Interviewer: The target is a death domain-containing protein from Amphimedon queenslandica: PVAPSVVPIDSVLPAGSVLNESHAPVILKAINKIVNEWETLGIFLGIENEELKLIHSNNFYQINVSRKDMIIHWLKTGTATREKLIKALEDLERNDVAAEVKHLPK

The starting design is a 93-residue minibinder: MKLSEGEKERLARRIHRRVARLIRRKVRRQARRGKSERKILRDNADVYKREVERAARRVAIRLGNKDLLRFLVSPDLSDLLEVVKEEARKARQ

Here is the predicted structure of the unmutated complex.
């Protein structure tokens, strides 16, 4: 077999693998429309309510900062995947946002 | 009037618990209709937070301490989650 010589399209949010903090910017961009539902999204991602409470208290004035810290926390768990994010968004009935994630290059 | 950290915590818990009790009937109806815990939470979290804010604002005004509002409205979904979990479990029996 011949090794491919073509530079592949760069993955933005890989499928089937654990995500890490380097993926936070692309996730945050995709979920930018999730404003008032960010806490429920966190719960659907499996984050303990006590952690969300701590995150919110540290960022009381700004939902975007709380949402950012929540996503970073989730990515640090070592269990985050593209598929889990999509499932959580579908459970939230935000299929518009789930579609944006589904269109990110794997 | 200044409150200790413990007094603020107890006051917040009272407000959150009272609001969770007020919406329990609605949650029970949703659970009996077969809605999942996730859907019930999604449908009630916003109302719950708004009612906590309303109650907290009245308390902060009454005590003349608007800094309390931030502390009292800090999200703590624990009481709502307990109500949702309990009513969903009961509906399955």
């Amino acid at each position: 077999p011949v090794a491919p010589s073509v530079v592949p399209i760069d993955s933005v949010l890989p499928a089937g693998s654990v995500l890490n903090e380097s993926h936070a910017p692309v996730i945050l961009k995709a979920i930018n429309k999730i404003v008032n539902e960010w806490e429920t999204l966190g719960i659907f991602l499996g984050i303990e309510n006590e952690e969300l409470k701590l995150i919110h208290s540290n960022n009381f004035y700004q939902i975007n900062v709380s949402r950012k810290d929540m996503i970073i926390h989730w990515l640090k768990t070592g269990t985050a995947t593209r598929e889990k994010l999509i499932k959580a968004l579908e459970d939230l009935e935000r299929n518009d946002v789930a579609a944006e994630v589904k269109h990110l290059p794997k | 009037m200044k409150l200790s950290e413990g007094e603020k915590e107890r006051l917040a818990r009272r407000i959150h618990r009272r609001v969770a009790r007020l919406i329990r009937r609605k949650v029970r109806r949703q659970a009996r209709r077969g809605k999942s815990e996730r859907k019930i939470l999604r449908d009630n979290a916003d109302v719950y937070k708004r009612e906590v804010e309303r109650a907290a604002r009245r308390v902060a005004i009454r005590l003349g301490n608007k800094d309390l509002l931030r502390f009292l409205v800090s999200p703590d979904l624990s009481d709502l989650l307990e109500v949702v979990k309990e009513e969903a479990r009961k509906a399955r029996q």

Where do they meet?

Designer: Binder helix 2 lies across the target's T40, I43 and F44, a largely nonpolar patch bordered by acidic E39, D91 and E93. Helices 3 and 4 and their connecting loop reach target N49, K53, H56 and Y61. All structures and binding outcomes here are computed, not measured. Mutations are always in the binder, and each candidate is compared with the reference, the best design so far.

Interviewer: R38 touches target F44 and D91, R70 rests on target Y61, and L77 skims the site. Give me a call on R38->M + R70->L + L77->S: keep, cut, or indifferent?

Designer: Cut; predicted binding worsens, and no reliable pose emerges. Methionine cannot replace arginine's salt bridge to D91 or its hydrogen bond to the F44 backbone, which may contribute.

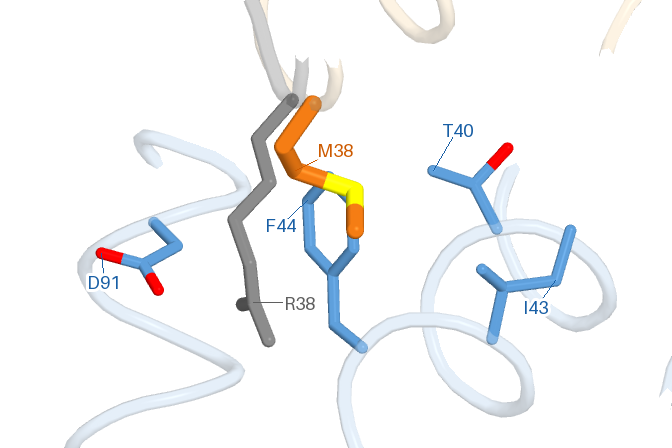
R38->M overlaid on the reference pose, with the old side chain gray, the new orange, and target T40, I43, F44 and D91 blue. The close-ups each come from a single predicted structure, whose polar contacts are dashed; the text goes by what most predictions agree on, which may be fewer bonds.

Interviewer: Binder K49 bonds to target E39 and the N36 backbone, while L81 touches target N49. Does K49->E + L81->W cost us anything?

Designer: Yes, modelled binding falls, and the placement is uncertain. Glutamate may repel E39, though the bulky tryptophan could also interfere.

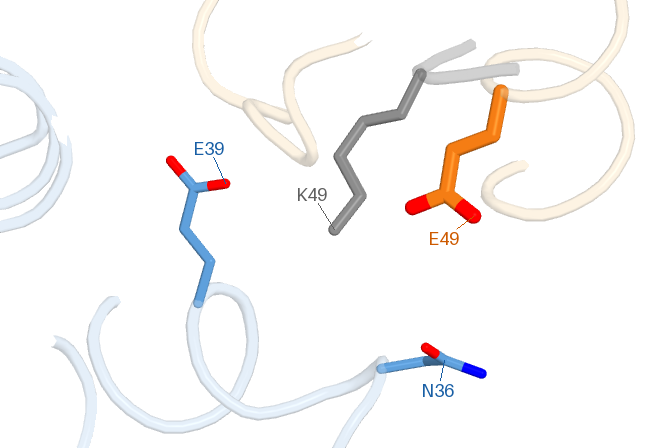
K49->E beside target N36 and E39.

Interviewer: D46 has no steady partner, R70 meets target Y61, and P75 meets target E39 and H56. Would D46->N + R70->F + P75->E bind any differently?

Designer: Yes, more weakly in the prediction, with no dependable pose. Replacing proline may loosen the loop while bringing another acid near E39.

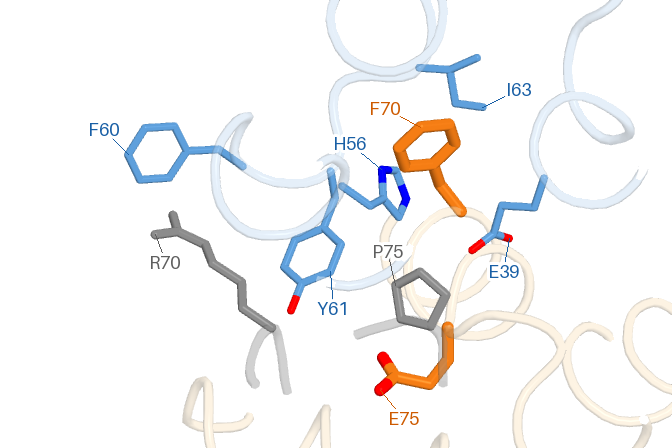
P75->E and R70->F with target E39, H56, F60 and Y61.

Interviewer: Loop residue S74 grazes target H56 and F60, and S78 hydrogen-bonds to target N49. Does binding get worse or better with S74->I + S78->G?

Designer: Far better, by prediction, so this becomes the reference. I74 settles against target Y61, while G78 only brushes N49. Added nonpolar contact or extra room beside N49 could explain it, but neither mutation is tested alone.

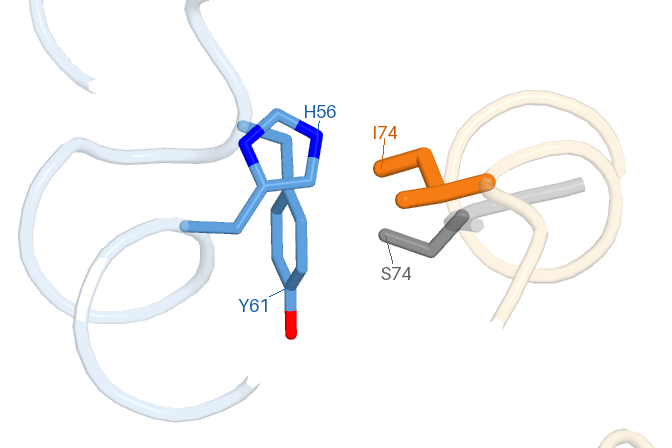
S74->I near target H56 and Y61, with the old binder overlaid on the new pose.

Interviewer: R38 and K49 pair with target acids, L41 covers target T40 and I43, and D76 bonds to target N49 and K53. Your call on R38->I + L41->F + K49->R + D76->Y?

Designer: Cut; computed binding worsens greatly, leaving no trustworthy structure. Giving up the salt bridges of both R38 and D76 is a plausible cause.

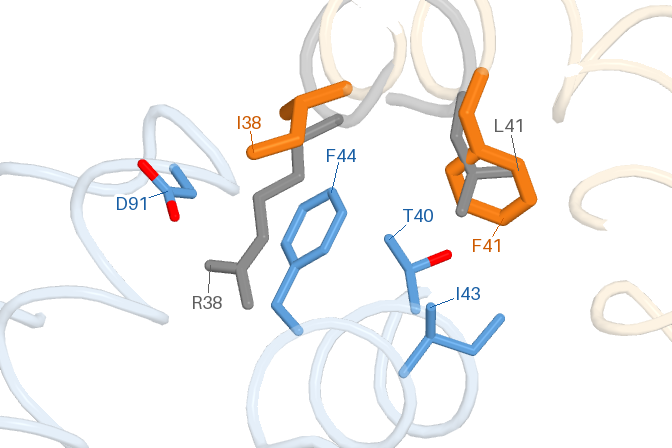
R38->I and L41->F with target T40, I43, F44 and D91.

Interviewer: R38 pairs with target D91, and K49 with target E39. Is there a cost to R38->Q + K49->A?

Designer: Yes, a large predicted loss, and the binder finds no clear position. Both positive charges disappear, suggesting that helix 2 relies on pairing with those acids.

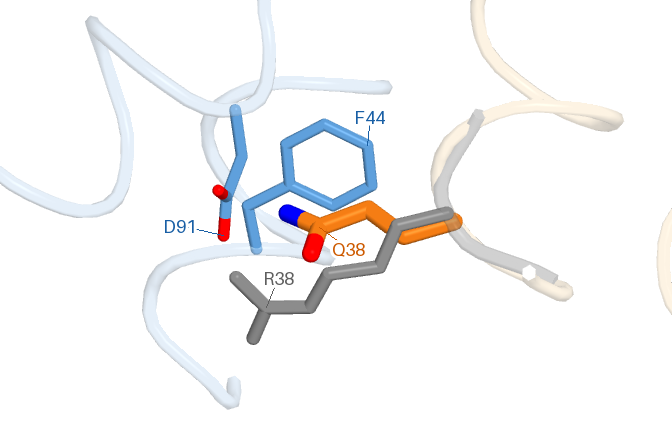
R38->Q overlaid on the reference pose, near target F44 and D91.

Interviewer: R38 lies against target F44, and I74 against target Y61. Would R38->P + I74->V change binding?

Designer: Yes, it is expected to be far weaker, with the pose unresolved. Proline removes arginine's bonds and may distort helix 2, while valine offers less surface than isoleucine.

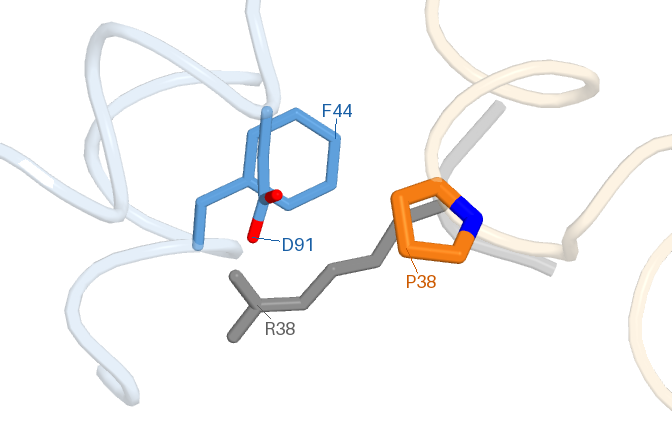
R38->P beside target F44 and D91.

Interviewer: R38 and L41 cover the target's nonpolar patch, G78 skims target N49, and L81 touches target I43 and N49. Worse or better with R38->A + L41->R + G78->D + L81->K?

Designer: Much worse, the prediction says, with no convincing arrangement. Besides removing arginine's bonds, this puts charges near I43, where burying them is probably costly.

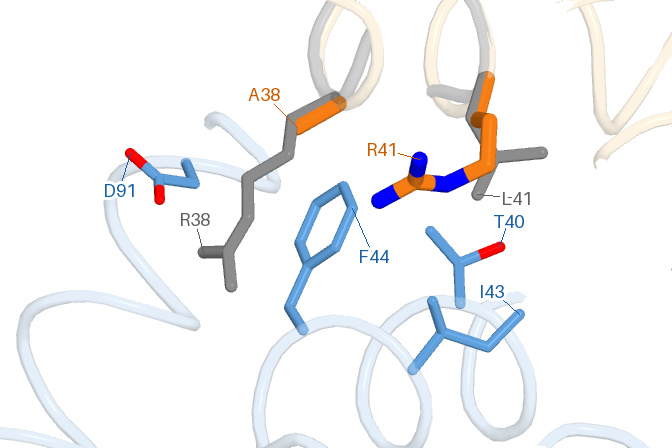
R38->A and L41->R overlaid on the reference pose, with target T40, I43, F44 and D91.

Interviewer: L41 sits on target T40 and I43, and L69 has no regular partner. Keep, cut, or indifferent on L41->F + L69->F?

Designer: Keep; predicted binding improves, giving a new reference. F41 also reaches target F44, and F69 grazes target F60. Binder R70 and V73 now meet F60 too, and I74 meets target K53, though L81 leaves target N49. The rings probably cover these surfaces more fully, so the earlier loss involving F41 may reflect its companion mutations.

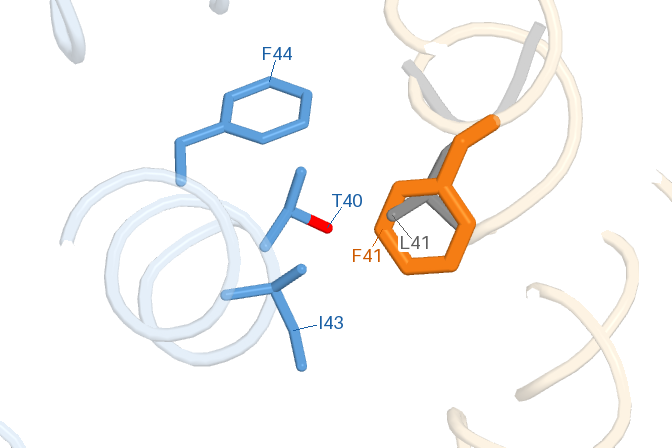
L41->F with target T40, I43 and F44.

Interviewer: R38, R42 and D76 form salt bridges with target D91, E93 and K53, respectively. Does R38->L + R42->K + D76->S cost us binding?

Designer: Yes, a great deal in the model, which cannot place the binder reliably. Leucine and serine cannot form salt bridges, and lysine may substitute poorly for arginine.

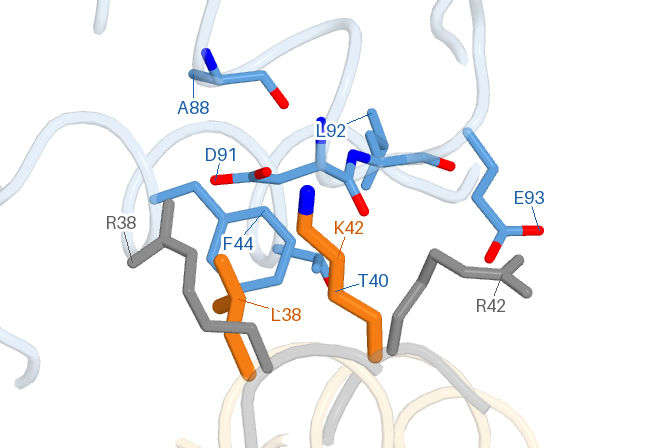
R42->K and R38->L overlaid on the reference pose, with target F44, D91, L92 and E93.

Interviewer: L22, V59 and D79 make no lasting target contact. Would L22->R + V59->A + D79->A bind differently from the reference?

Designer: Yes, more strongly as modelled, so all three carry forward. Binder L77 gains contact with target I43, and D76 loses its salt bridge to target K53. The mutated residues still have no steady partners, so the contacts don't clearly explain the gain.

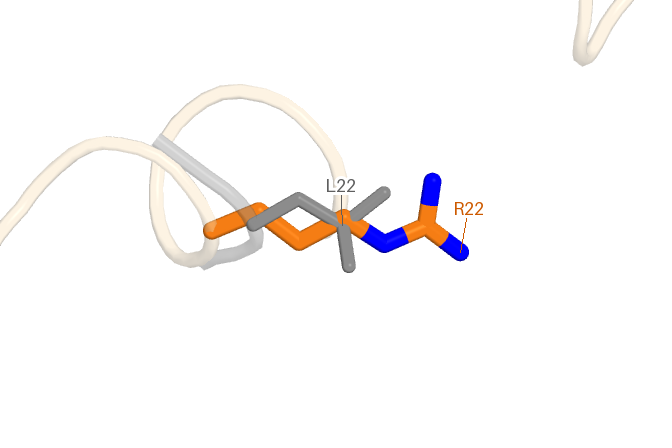
L22->R, with no target residue close enough to draw.

Interviewer: R38 bonds to target D91 and D76 to target N49. F69 skims target F60 and Y61, and I74 now nestles among target K53, H56, S57 and F60. Is R38->N + F69->L + I74->T + D76->R worse or better?

Designer: Far worse, by prediction, and no pose is credible. Asparagine lacks arginine's reach and charge, threonine may weaken the loop's packing, and R76 could repel K53.

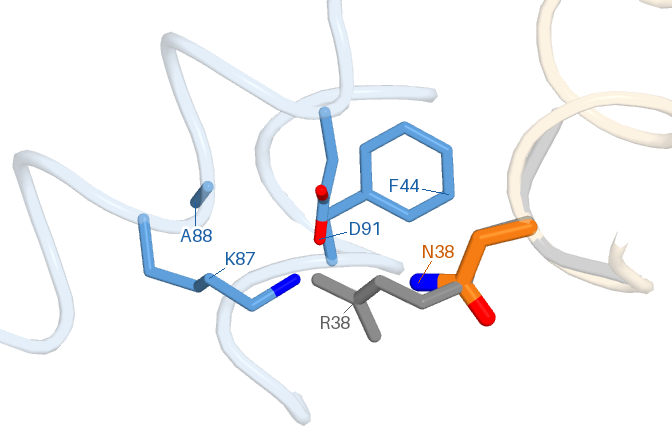
R38->N overlaid on the reference pose, near target F44, K87 and D91.

Interviewer: R42 lies along target F44, L92 and E93, while F69, R70 and I74 gather around target F60. What's the call on R42->S + F69->L + R70->W + I74->T?

Designer: Cut; expected binding drops sharply, with no settled geometry. Serine cannot keep the salt bridge to E93, and the other mutations may disturb the fit around F60.

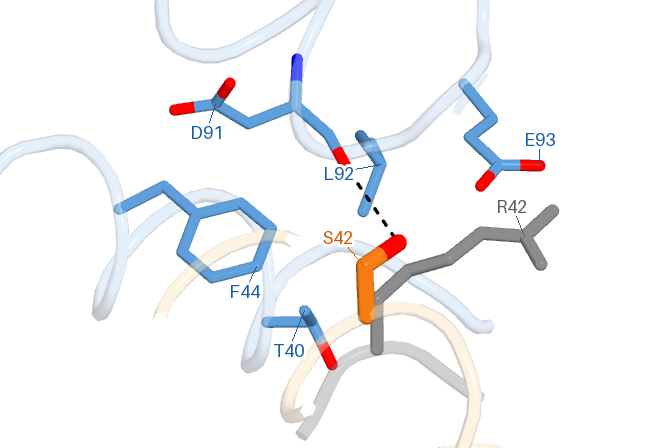
R42->S with target F44, L92 and E93.

Interviewer: R42 bonds to target E93 and the L92 backbone, A45 grazes target T40, and R70 touches target F60. Do we lose anything with R42->H + A45->Y + R70->V?

Designer: Yes, computed binding falls steeply, and the new contacts cannot be trusted. Histidine is shorter than arginine and mostly neutral, and tyrosine may crowd T40.

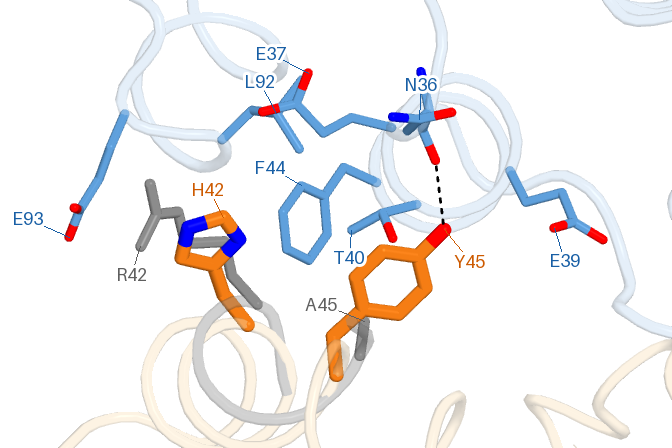
R42->H and A45->Y with target T40, F44, L92 and E93.

Interviewer: R38 bonds to target D91 and the F44 backbone, and D76 hydrogen-bonds to target N49. Would R38->K + D76->Q bind any differently?

Designer: Yes, far more weakly in the prediction. K38 keeps the salt bridge and Q76 still touches target K53, but both hydrogen bonds disappear. Binder I74 and L77 also lose some packing. Positive charge at 38 may be insufficient without arginine's branched tip, although Q76 could share the blame.

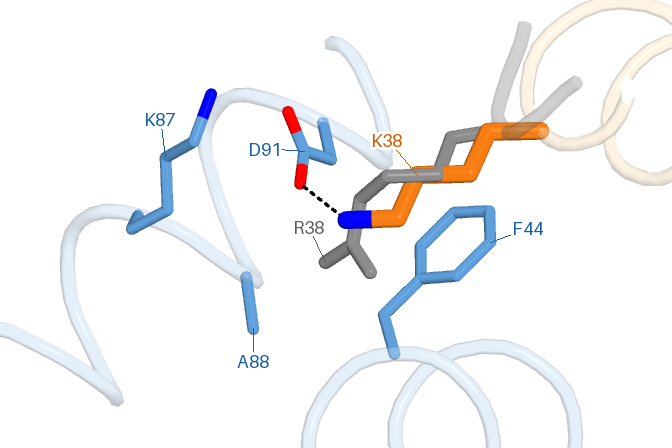
R38->K near target F44, K87 and D91.

Interviewer: R42 pairs with target E93, A55 has no steady partner, and V73 touches target F60. Worse or better with R42->K + A55->L + V73->P?

Designer: Worse, according to the model. K42 switches its salt bridge to target E37 and lacks the bond to target L92's backbone. L55 and P73 make no lasting contact, R70 leaves F60, and I74 shifts from target K53 and S57 toward Y61. Proline may reshape the end of helix 3.

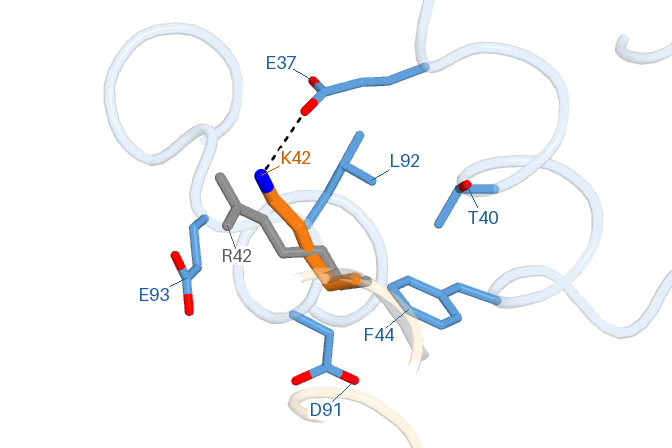
R42->K with target E37, F44, L92 and E93.

Interviewer: I23, D46 and D67 lack steady partners, and V73 rests on target F60. Keep, cut, or indifferent on I23->L + D46->L + D67->E + V73->A?

Designer: Keep; modelled binding improves, and this is the new reference. Of the four, only L46 steadily touches the target, at N36. Binder K49 gains packing against target E39, while P75 eases off target H56. Replacing an acid with leucine near the target's acidic edge may help, and valine's contact with F60 appears dispensable.

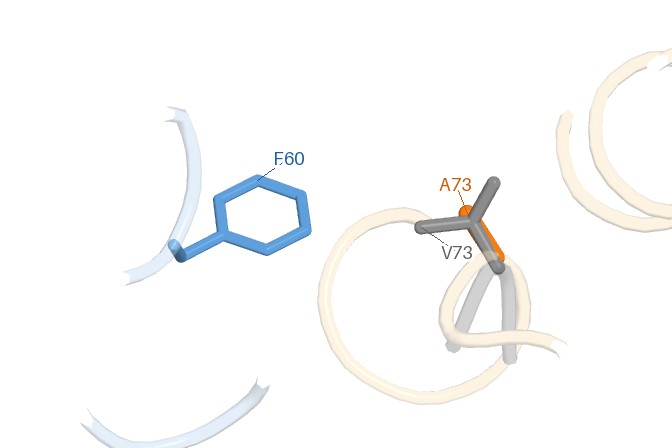
V73->A beside target F60.

Interviewer: R38 holds target F44 and D91, and P75 lightly touches target E39, K53 and H56. Does R38->Y + P75->N cost anything?

Designer: Yes, predicted binding is much weaker. Y38 hydrogen-bonds to D91, and N75 to E39 and H56. Those additions apparently cannot offset the losses, which include arginine's salt bridge, its bond to the F44 backbone, and G78's backbone bond to target N49.

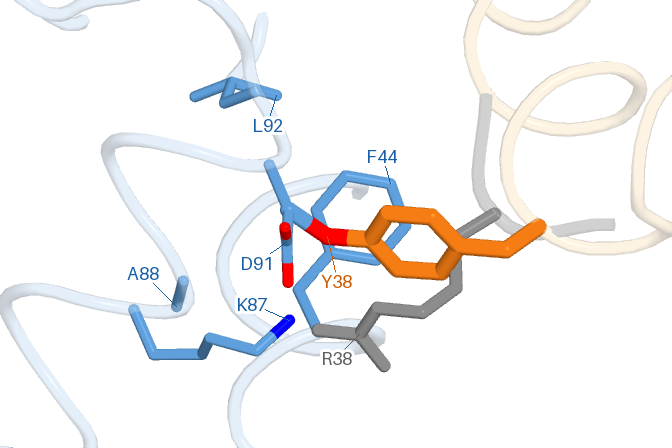
R38->Y near target F44, K87, D91 and L92.

Interviewer: R38 pairs with target D91, D76 and the L77 backbone bond to target N49, and L77 touches target E39. Would R38->F + D76->E + L77->K bind differently?

Designer: Yes, far more weakly as computed, with no reliable complex. Phenylalanine cannot make arginine's polar bonds, and the other mutations may upset the fit around N49.

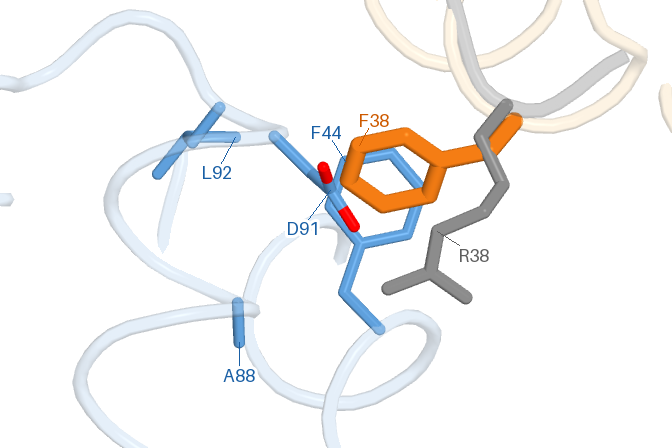
R38->F overlaid on the reference pose, near target F44, D91 and L92.

Interviewer: Which design comes out best?

Designer: The current reference, predicted to bind far better than the start: MKLSEGEKERLARRIHRRVARRLRRKVRRQARRGKSERKIFRDNALVYKREVERAARRAAIRLGNKELFRFLAIPDLGALLEVVKEEARKARQ

It carries L22->R + I23->L + L41->F + D46->L + V59->A + D67->E + L69->F + V73->A + S74->I + S78->G + D79->A, and its interface is modelled with confidence.

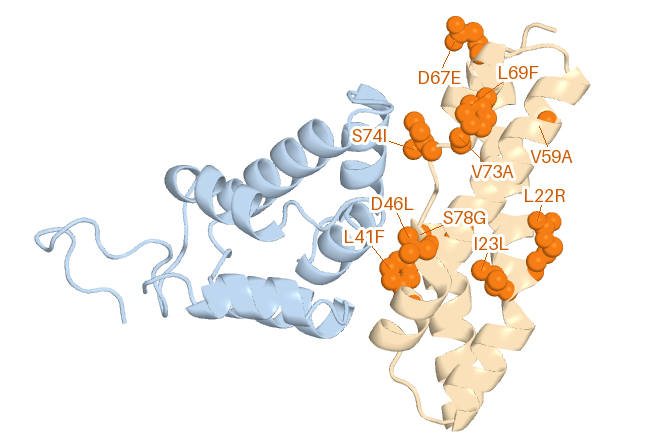
The final complex, with the target pale blue, the binder pale orange, and side chains that differ from the start as orange spheres.

Interviewer: What does this target want from a binder?

Designer: The predictions favor nonpolar contacts bordered by long, positive side chains. On helix 2, aromatic F41 covers target T40, I43 and F44, and L46 meets target N36. Binder R38, R42 and K49 pair with target D91, E93 and E39, and each also hydrogen-bonds to the target's backbone.

Further along, they favor F69 and R70 against target F60, with hydrophobic I74 among target K53, H56, S57 and F60. Target N49 takes hydrogen bonds from binder D76 and the backbones of L77 and the small G78.

They disfavor replacing R38, R42, K49 or D76, even with the same charge, and putting charges on the nonpolar patch or prolines in the contacting helices. Every candidate combines mutations, so these preferences are inferred from recurring patterns rather than established one residue at a time.